# Fitting an antibody to a helical face of ribosomal protein uL29

How can an antibody grip a surface that mixes charged side chains with greasy ones? The site on large ribosomal subunit protein uL29 from Bacteroidota is mostly helical, running from a cluster of glutamates into methionines, an asparagine and a lysine. Covering it displaces water from polar and nonpolar groups alike.

Target sequence: MKQSEITGLTTEELQEQLVEFEMNLTKMRMTHHISPLENPMSLRSTRRDIARMKTELAKRETEASAKA

Starting antibody Fv: VH: EVQLVESGPALVKPTQTLTLTCSFSGFSLSIPHVAISWIRQPPGKALEWLALINAKEDSDYITYSSSLKTRLTISKDTSKSQVVLTMTNMDPVDTATYYCARTLISIFSGSAVITLWGRGTLVTVSS VL: QPVLTQPPSASGTPGQRVTISCSGSSSKFASLVISWYQQVPGTAPKLLIYGNDKRYSGVPDRFSGSKSATSASLAISGLQSEDEADYYCAAVDNSVGFQIVFGGGTKLTVL

The two are predicted to dock like this:
Amino acid sequence: MKQSEITGLTTEELQEQLVEFEMNLTKMRMTHHISPLENPMSLRSTRRDIARMKTELAKRETEASAKA
Amino acid sequence: EVQLVESGPALVKPTQTLTLTCSFSGFSLSIPHVAISWIRQPPGKALEWLALINAKEDSDYITYSSSLKTRLTISKDTSKSQVVLTMTNMDPVDTATYYCARTLISIFSGSAVITLWGRGTLVTVSS
Amino acid sequence: QPVLTQPPSASGTPGQRVTISCSGSSSKFASLVISWYQQVPGTAPKLLIYGNDKRYSGVPDRFSGSKSATSASLAISGLQSEDEADYYCAAVDNSVGFQIVFGGGTKLTVL
Repeated sequence: MKQSEITGLTTEELQEQLVEFEMNLTKMRMTHHISPLENPMSLRSTRRDIARMKTELAKRETEASAKA
Repeated sequence: EVQLVESGPALVKPTQTLTLTCSFSGFSLSIPHVAISWIRQPPGKALEWLALINAKEDSDYITYSSSLKTRLTISKDTSKSQVVLTMTNMDPVDTATYYCARTLISIFSGSAVITLWGRGTLVTVSS
Repeated sequence: QPVLTQPPSASGTPGQRVTISCSGSSSKFASLVISWYQQVPGTAPKLLIYGNDKRYSGVPDRFSGSKSATSASLAISGLQSEDEADYYCAAVDNSVGFQIVFGGGTKLTVL
């Protein structure tokens, strides 16, 4: 995913996309590697995108707390 | 705020068609992995999934419970942020609380999870 | 057809650990991705666990999930009176198309 796609999502949308990516990662680990036709994402790239989304969510949580 | 609200008749006579509307807010069906499901629960009994609609890019992805598919139709009205379920030939055994729910799906991995449920609406089918 | 089977009931006392099982009668159970839902009587269900073992946002860490090739488990540690509810496992069964299926539910009583 591009960084602009991650930052362009609302917090709710980003949380939901994170859930979907984690379900995909779970399935990939259970089946070892899914062909590009079935799932074009690799384990490494999926894991990286999950980490980037978690980082953005943590940043937003920190910013929300500072404003409260 | 994220919400789903079911609306429709509380009472339906046998053989009539039930129409339920799910009004949602605070999220969009334009995201490829976001869908709306309908699930029902007869009083004191287990949950039963009925149908799902996902507004994937240029076309909808729709699937129905295999046991009920001849009686169900699901559609969306994106301009109103609504999903509509119809169920034909209602019978007293169809008495249940009907829920609409935000569901995240992955067609490629064959997985789904229901992340938010409406409060439900009780539909009683009796003469 | 794969059916998710749960015990109809479970019980425990406050502070204890309880587990609720979910098993399938199908050879495909190993490939299923399990989610768990809590339903307090009179309310709509809510998501607890997705992806076999991931807690959904806002779910206390005393709830945990696990999965093997033949079964899945929801564990509740430090049992509290408000944990008294019905618990459902769920998965997608793709054998006849994309079908969301639920287990029969487990009524948890807190003594």

All structures and binding effects here are computed, not measured. Numbering is sequential along each chain. Antibody residues are labelled heavy or light, and all others belong to the target.

1. With tyrosine in place of heavy Ser109 and leucine in place of light Ser31, predicted affinity rises, and this variant becomes the current lead. In CDR-H3, the tyrosine trades serine's hydrogen bond to Asn24 for one to Asn39 and lies against Asn24, Lys27 and Met28. The CDR-L1 leucine keeps a backbone hydrogen bond to Lys27. Broader packing by the ring plausibly helps, though neither mutation is tested alone.

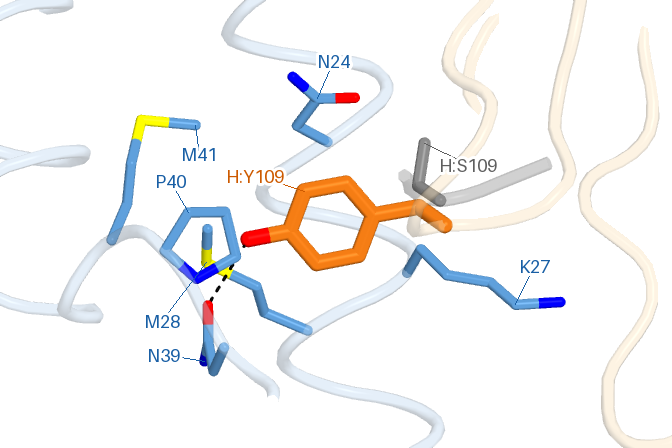
Tyrosine in place of heavy Ser109 near Asn24, Lys27, Met28 and Asn39, with the old side chain gray, the new orange and the target blue. These views use one predicted model apiece and draw its polar contacts as dashes; the text follows the consensus of the predictions, so the two can differ.

2. Isoleucine in place of heavy Tyr109 and glycine in place of light Ser57 make predicted affinity fall sharply. No reliable pose emerges to explain why. Isoleucine lacks the ring and hydroxyl that engaged the target, while the serine only grazed Gln15.

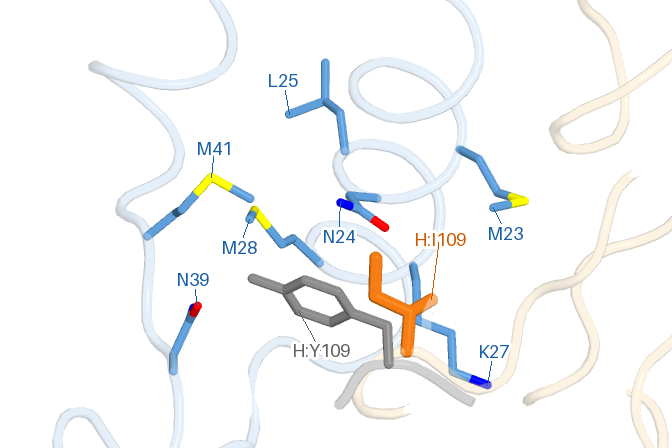
Isoleucine in place of heavy Tyr109, overlaid on the earlier pose near Asn24, Lys27 and Met28.

3. This variant has glutamate in place of heavy Leu104, isoleucine in place of light Asn52 and histidine in place of light Lys54. Predicted affinity falls steeply, and the pose is uncertain. The leucine rested on Glu16 and Val19, where an acid could be repelled. The CDR-L2 mutations may also matter, since the lysine lay against Glu22.

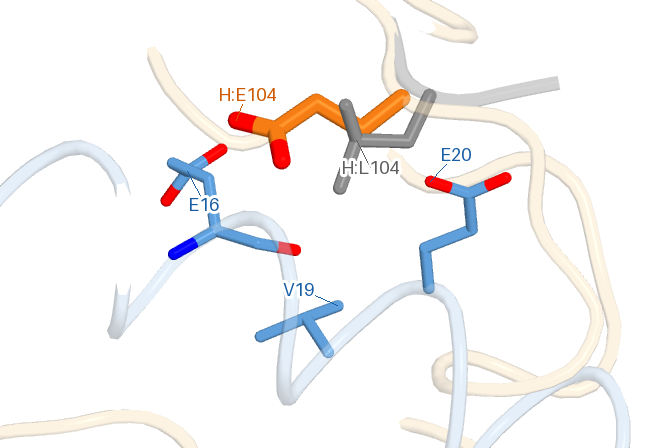
Glutamate in place of heavy Leu104, overlaid on the earlier pose beside Glu16, Val19 and Glu20.

4. Serine in place of heavy Tyr109, with arginine in place of light Asn52, brings a large fall in predicted affinity. The complex cannot be placed with confidence. The tyrosine's packing is forfeited, and arginine may crowd a spot where asparagine just brushed Thr26 and Met30.

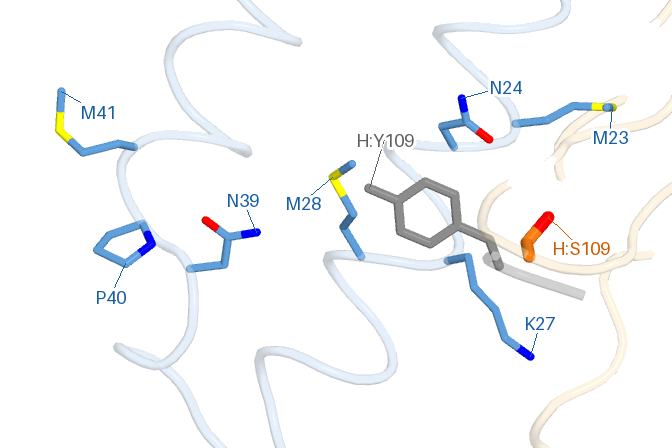
Serine in place of heavy Tyr109, near Asn24, Lys27 and Met28.

5. With asparagine in place of heavy Phe108 and phenylalanine in place of heavy Val113, predicted affinity falls far. The original phenylalanine touched Glu38, Asn39 and Pro40, and the valine sat against Met23. A ring may not fit the valine's space, but there is no dependable structure to check.

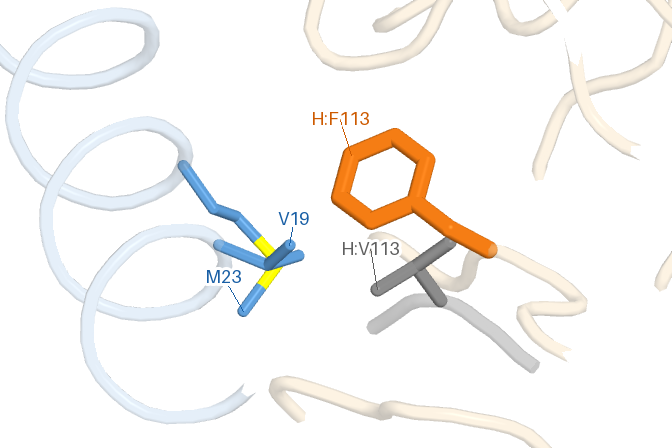
Phenylalanine in place of heavy Val113, beside Val19 and Met23.

6. Asparagine in place of heavy Leu104 and leucine in place of light Gly51 send predicted affinity sharply down, leaving the pose unresolved. Asparagine is probably a poorer partner for Val19, and added bulk could disturb the glycine's backbone hydrogen bond to Thr26.

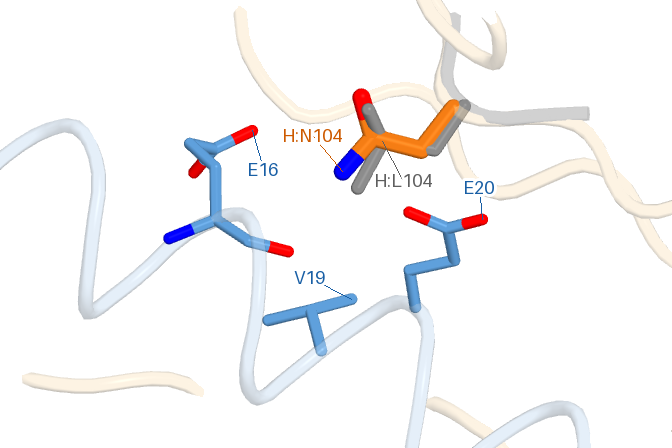
Asparagine in place of heavy Leu104, overlaid on the earlier pose beside Glu16, Val19 and Glu20.

7. With aspartate in place of both heavy Phe108 and light Val33, predicted affinity falls. Heavy Asp108 forms a salt bridge with Lys27, but light Asp33 gives up valine's packing against Thr26 and Lys27. Heavy Ser106 also loses its hydrogen bond to Asn24. The new ion pair apparently cannot repay these losses.

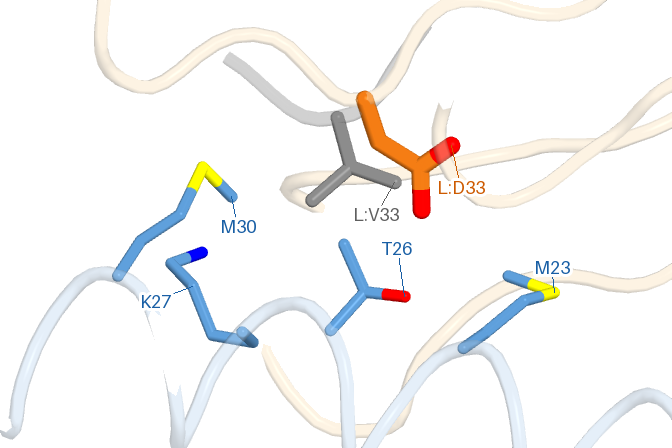
Aspartate in place of light Val33, near Met23, Thr26, Lys27 and Met30.

8. Threonine in place of heavy Ser111 raises predicted affinity and is carried forward. Serine scarcely reached Met23 and Asn24, whereas threonine nestles against Met23 and Lys27. Light Val33 and light Tyr50 also close in on Met23, although light Gly51 loses its bond to Thr26. The extra methyl group seems to tighten this nonpolar patch.

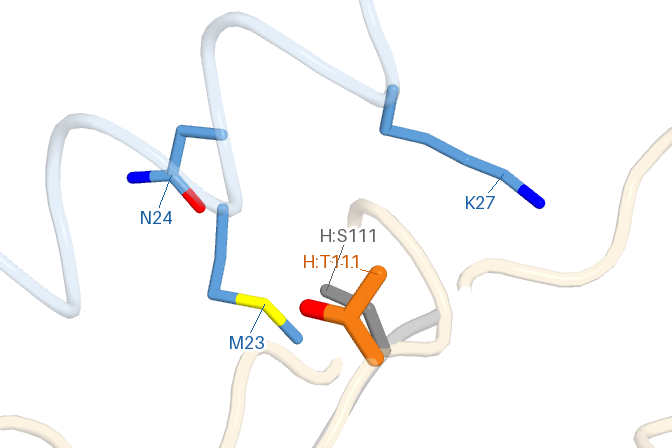
Threonine in place of heavy Ser111, beside Met23, Asn24 and Lys27.

9. Next come leucine in place of heavy Ile31, phenylalanine in place of heavy His33 and glutamine in place of heavy Phe108. Predicted affinity rises, and all three join the current lead. In CDR-H1, leucine meets Glu13 more fully, while phenylalanine sacrifices histidine's hydrogen bond to Glu20 and spreads across Glu16, Gln17 and Glu20. The glutamine makes no lasting contact. Even glutamates offer methylene groups for packing, which may explain the combined gain.

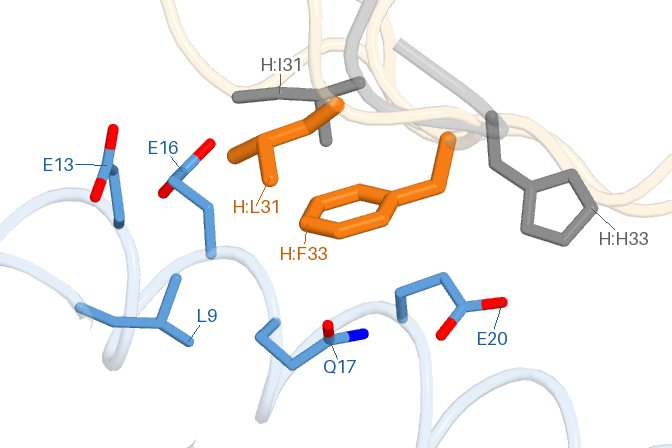
Phenylalanine in place of heavy His33 and leucine in place of heavy Ile31, near Glu13, Glu16, Gln17 and Glu20.

10. Glycine in place of light Val96 leaves predicted affinity essentially unchanged. Neither residue holds a contact with the target from this CDR-L3 position, and the valine stays.

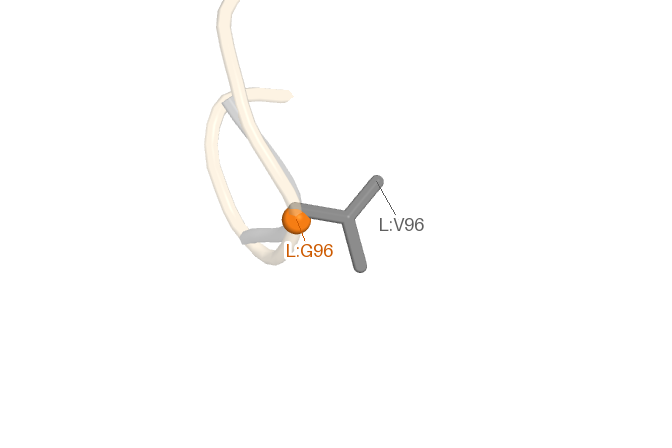
Glycine in place of light Val96, with no target residue near enough to draw.

11. With asparagine in place of heavy Phe33, lysine in place of heavy Arg102 and arginine in place of heavy Thr115, predicted affinity falls steeply. In the current lead, heavy Arg102 pairs with Glu12 and Glu16, and the threonine hydrogen-bonds to Glu16. Here the antibody sits differently: lysine pairs with Glu13, the new arginine with all three glutamates, and the ring's packing disappears. Extra salt bridges do not guarantee a better interface.

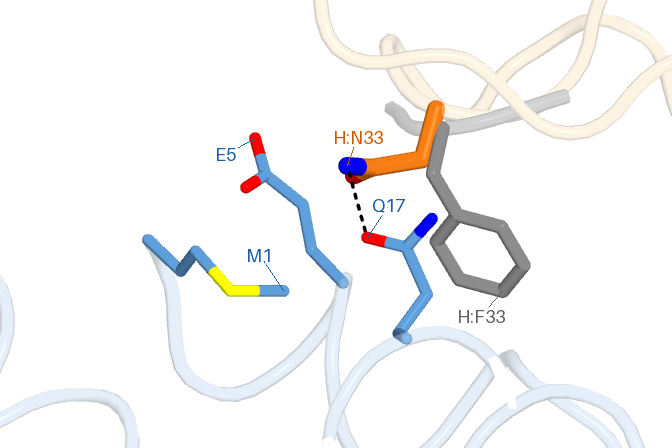
Asparagine in place of heavy Phe33 near Met1, Glu5 and Gln17, with the earlier antibody overlaid on the variant's pose.

12. Arginine in place of heavy Phe33 and valine in place of heavy Leu104 hold predicted affinity about level, and neither is kept. Arginine leans on Glu20 without forming a salt bridge. Valine retains Val19 and exchanges Glu16 for Glu20, suggesting that a smaller hydrophobe can serve here.

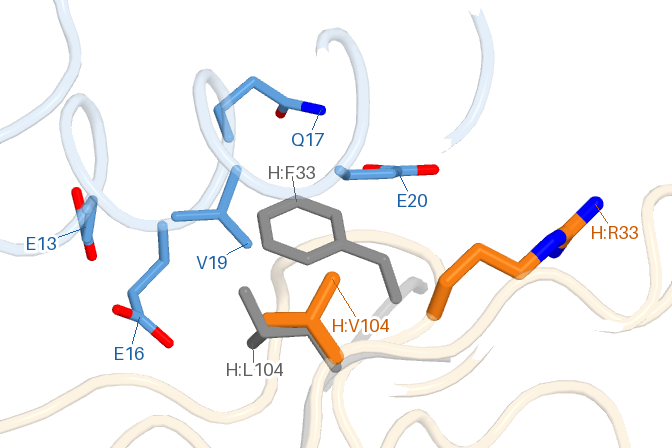
Valine in place of heavy Leu104 and arginine in place of heavy Phe33, near Glu16, Val19 and Glu20.

13. With only aspartate in place of heavy Phe33, predicted affinity falls sharply. Packing against Glu16 and Gln17 is lost, and a carboxylate now sits beside Glu20. Repulsion between the acids is a likely cause.

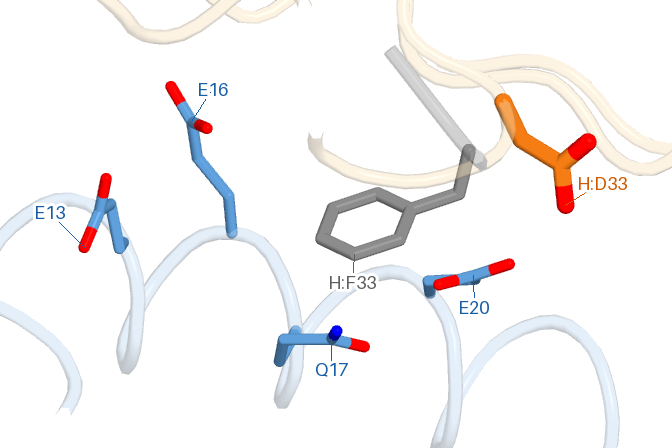
Aspartate in place of heavy Phe33, beside Glu16, Gln17 and Glu20.

14. Valine in place of heavy Thr115 makes little difference to predicted affinity, so threonine remains. Glu16 loses its hydrogen bonds to this position and to light Tyr56, and heavy Arg102 releases Glu12. A new hydrogen bond from heavy Ser28 to Glu13 may compensate.

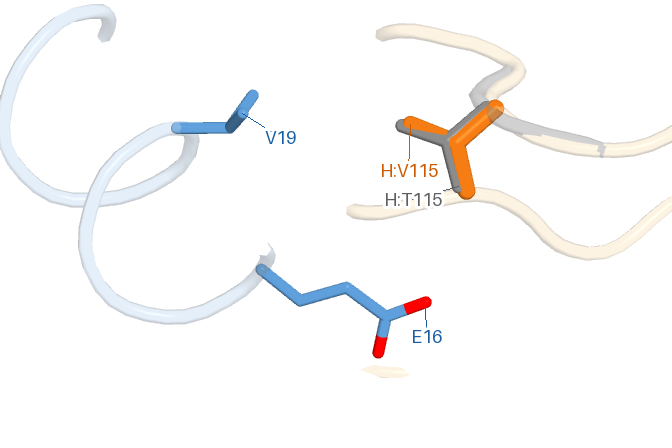
Valine in place of heavy Thr115, beside Glu16 and Val19.

15. Histidine in place of heavy Phe33, serine in place of heavy Tyr109 and aspartate in place of light Leu31 together lower predicted affinity. Histidine regains the hydrogen bond to Glu20 but leaves Glu16 and Gln17. Serine touches only Lys27, and aspartate loses leucine's contact with Ile34. Thinner packing is the probable common thread.

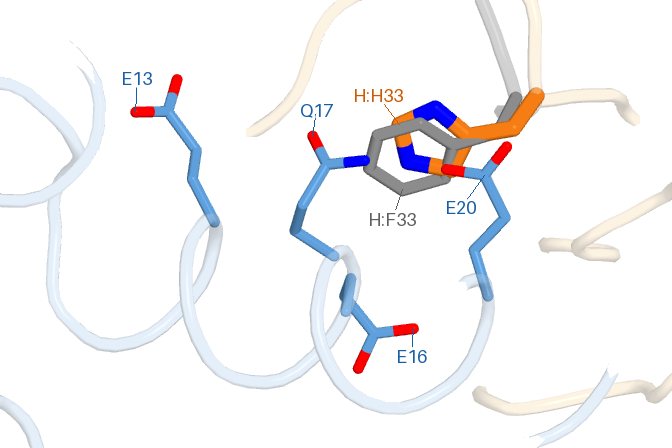
Histidine in place of heavy Phe33, near Glu16, Gln17 and Glu20.

16. Lysine in place of heavy Leu104 causes a large fall in predicted affinity. It keeps the Val19 contact and forms a salt bridge with Glu20, yet heavy Phe33 slips off Glu16 and Gln17, and heavy Ser106 no longer bonds to Asn24. Even a complementary charge appears to cost more here than it earns.

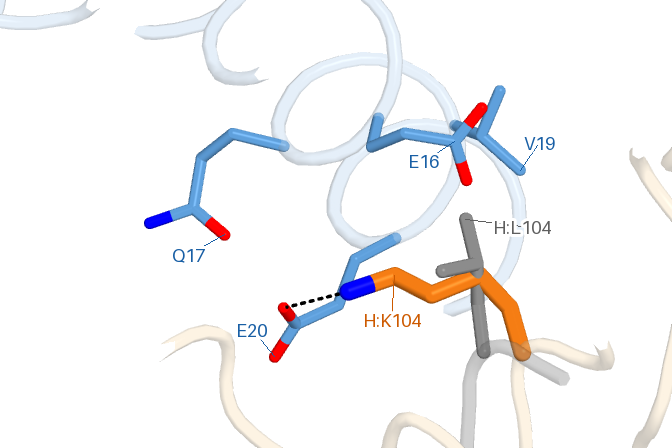
Lysine in place of heavy Leu104, among Glu16, Gln17, Val19 and Glu20.

17. This variant combines phenylalanine in place of heavy Arg102, lysine in place of heavy Tyr109 and leucine in place of light Ser57. Predicted affinity falls far, with no trustworthy pose. Removing the arginine's salt bridges and setting a positive charge near Lys27 are both possible causes.

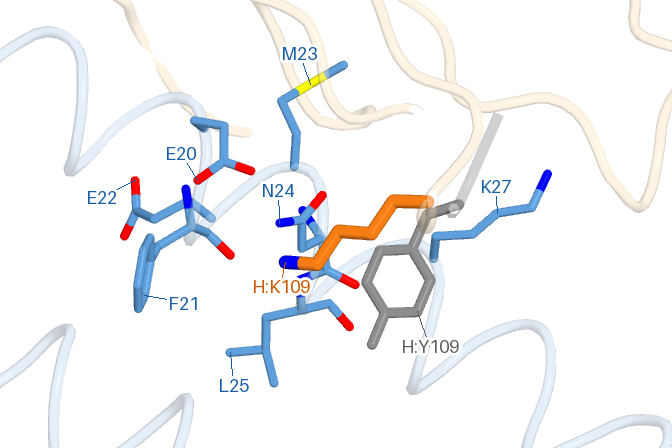
Lysine in place of heavy Tyr109, overlaid on the earlier pose near Met23, Asn24 and Lys27.

18. With tyrosine in place of light Leu31 and arginine in place of light Tyr56, predicted affinity falls. The new tyrosine preserves the contacts with Lys27 and Ile34. Arginine turns a hydrogen bond to Glu16 into a salt bridge but abandons Val19, making it the likelier source of the loss.

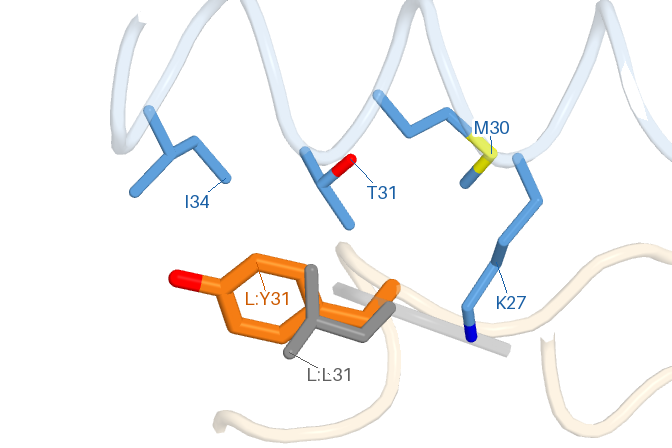
Tyrosine in place of light Leu31, near Lys27, Met30, Thr31 and Ile34.

The best design overall is variant 9, which differs from the start by heavy Leu31, heavy Phe33, heavy Gln108, heavy Tyr109, heavy Thr111 and light Leu31. Its predicted affinity is far higher than the starting antibody's, and its interface is modelled with moderate confidence.

Final sequence: VH: EVQLVESGPALVKPTQTLTLTCSFSGFSLSLPFVAISWIRQPPGKALEWLALINAKEDSDYITYSSSLKTRLTISKDTSKSQVVLTMTNMDPVDTATYYCARTLISIQYGTAVITLWGRGTLVTVSS VL: QPVLTQPPSASGTPGQRVTISCSGSSSKFALLVISWYQQVPGTAPKLLIYGNDKRYSGVPDRFSGSKSATSASLAISGLQSEDEADYYCAAVDNSVGFQIVFGGGTKLTVL

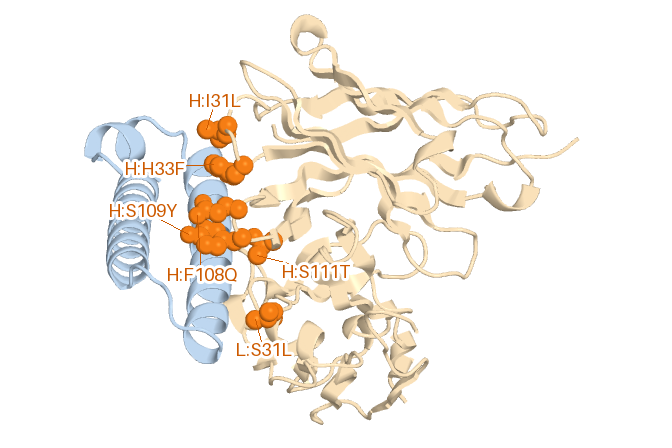
The whole final complex, with the target pale blue, the antibody pale orange and the mutated side chains as orange spheres.

The predictions favor close packing along the helix, even over its acidic end. There they favor leucine at heavy 31, phenylalanine at heavy 33 and an aliphatic residue at heavy 104, alongside heavy Arg102 pairing with Glu12 and Glu16, and light Tyr56 spanning Glu16 and Val19. Farther along, they favor tyrosine at heavy 109 and compact side chains around Met23: heavy Thr111, heavy Val113 and light Val33. Among the gains, only the threonine's is isolated.

The clearest things to avoid are an acid at heavy 33 and lysine at heavy 104. Combined mutations also caution against other polar residues at heavy 104 and bulk at heavy 113 or light 51. In these models, a salt bridge gained at the expense of existing packing is a poor trade.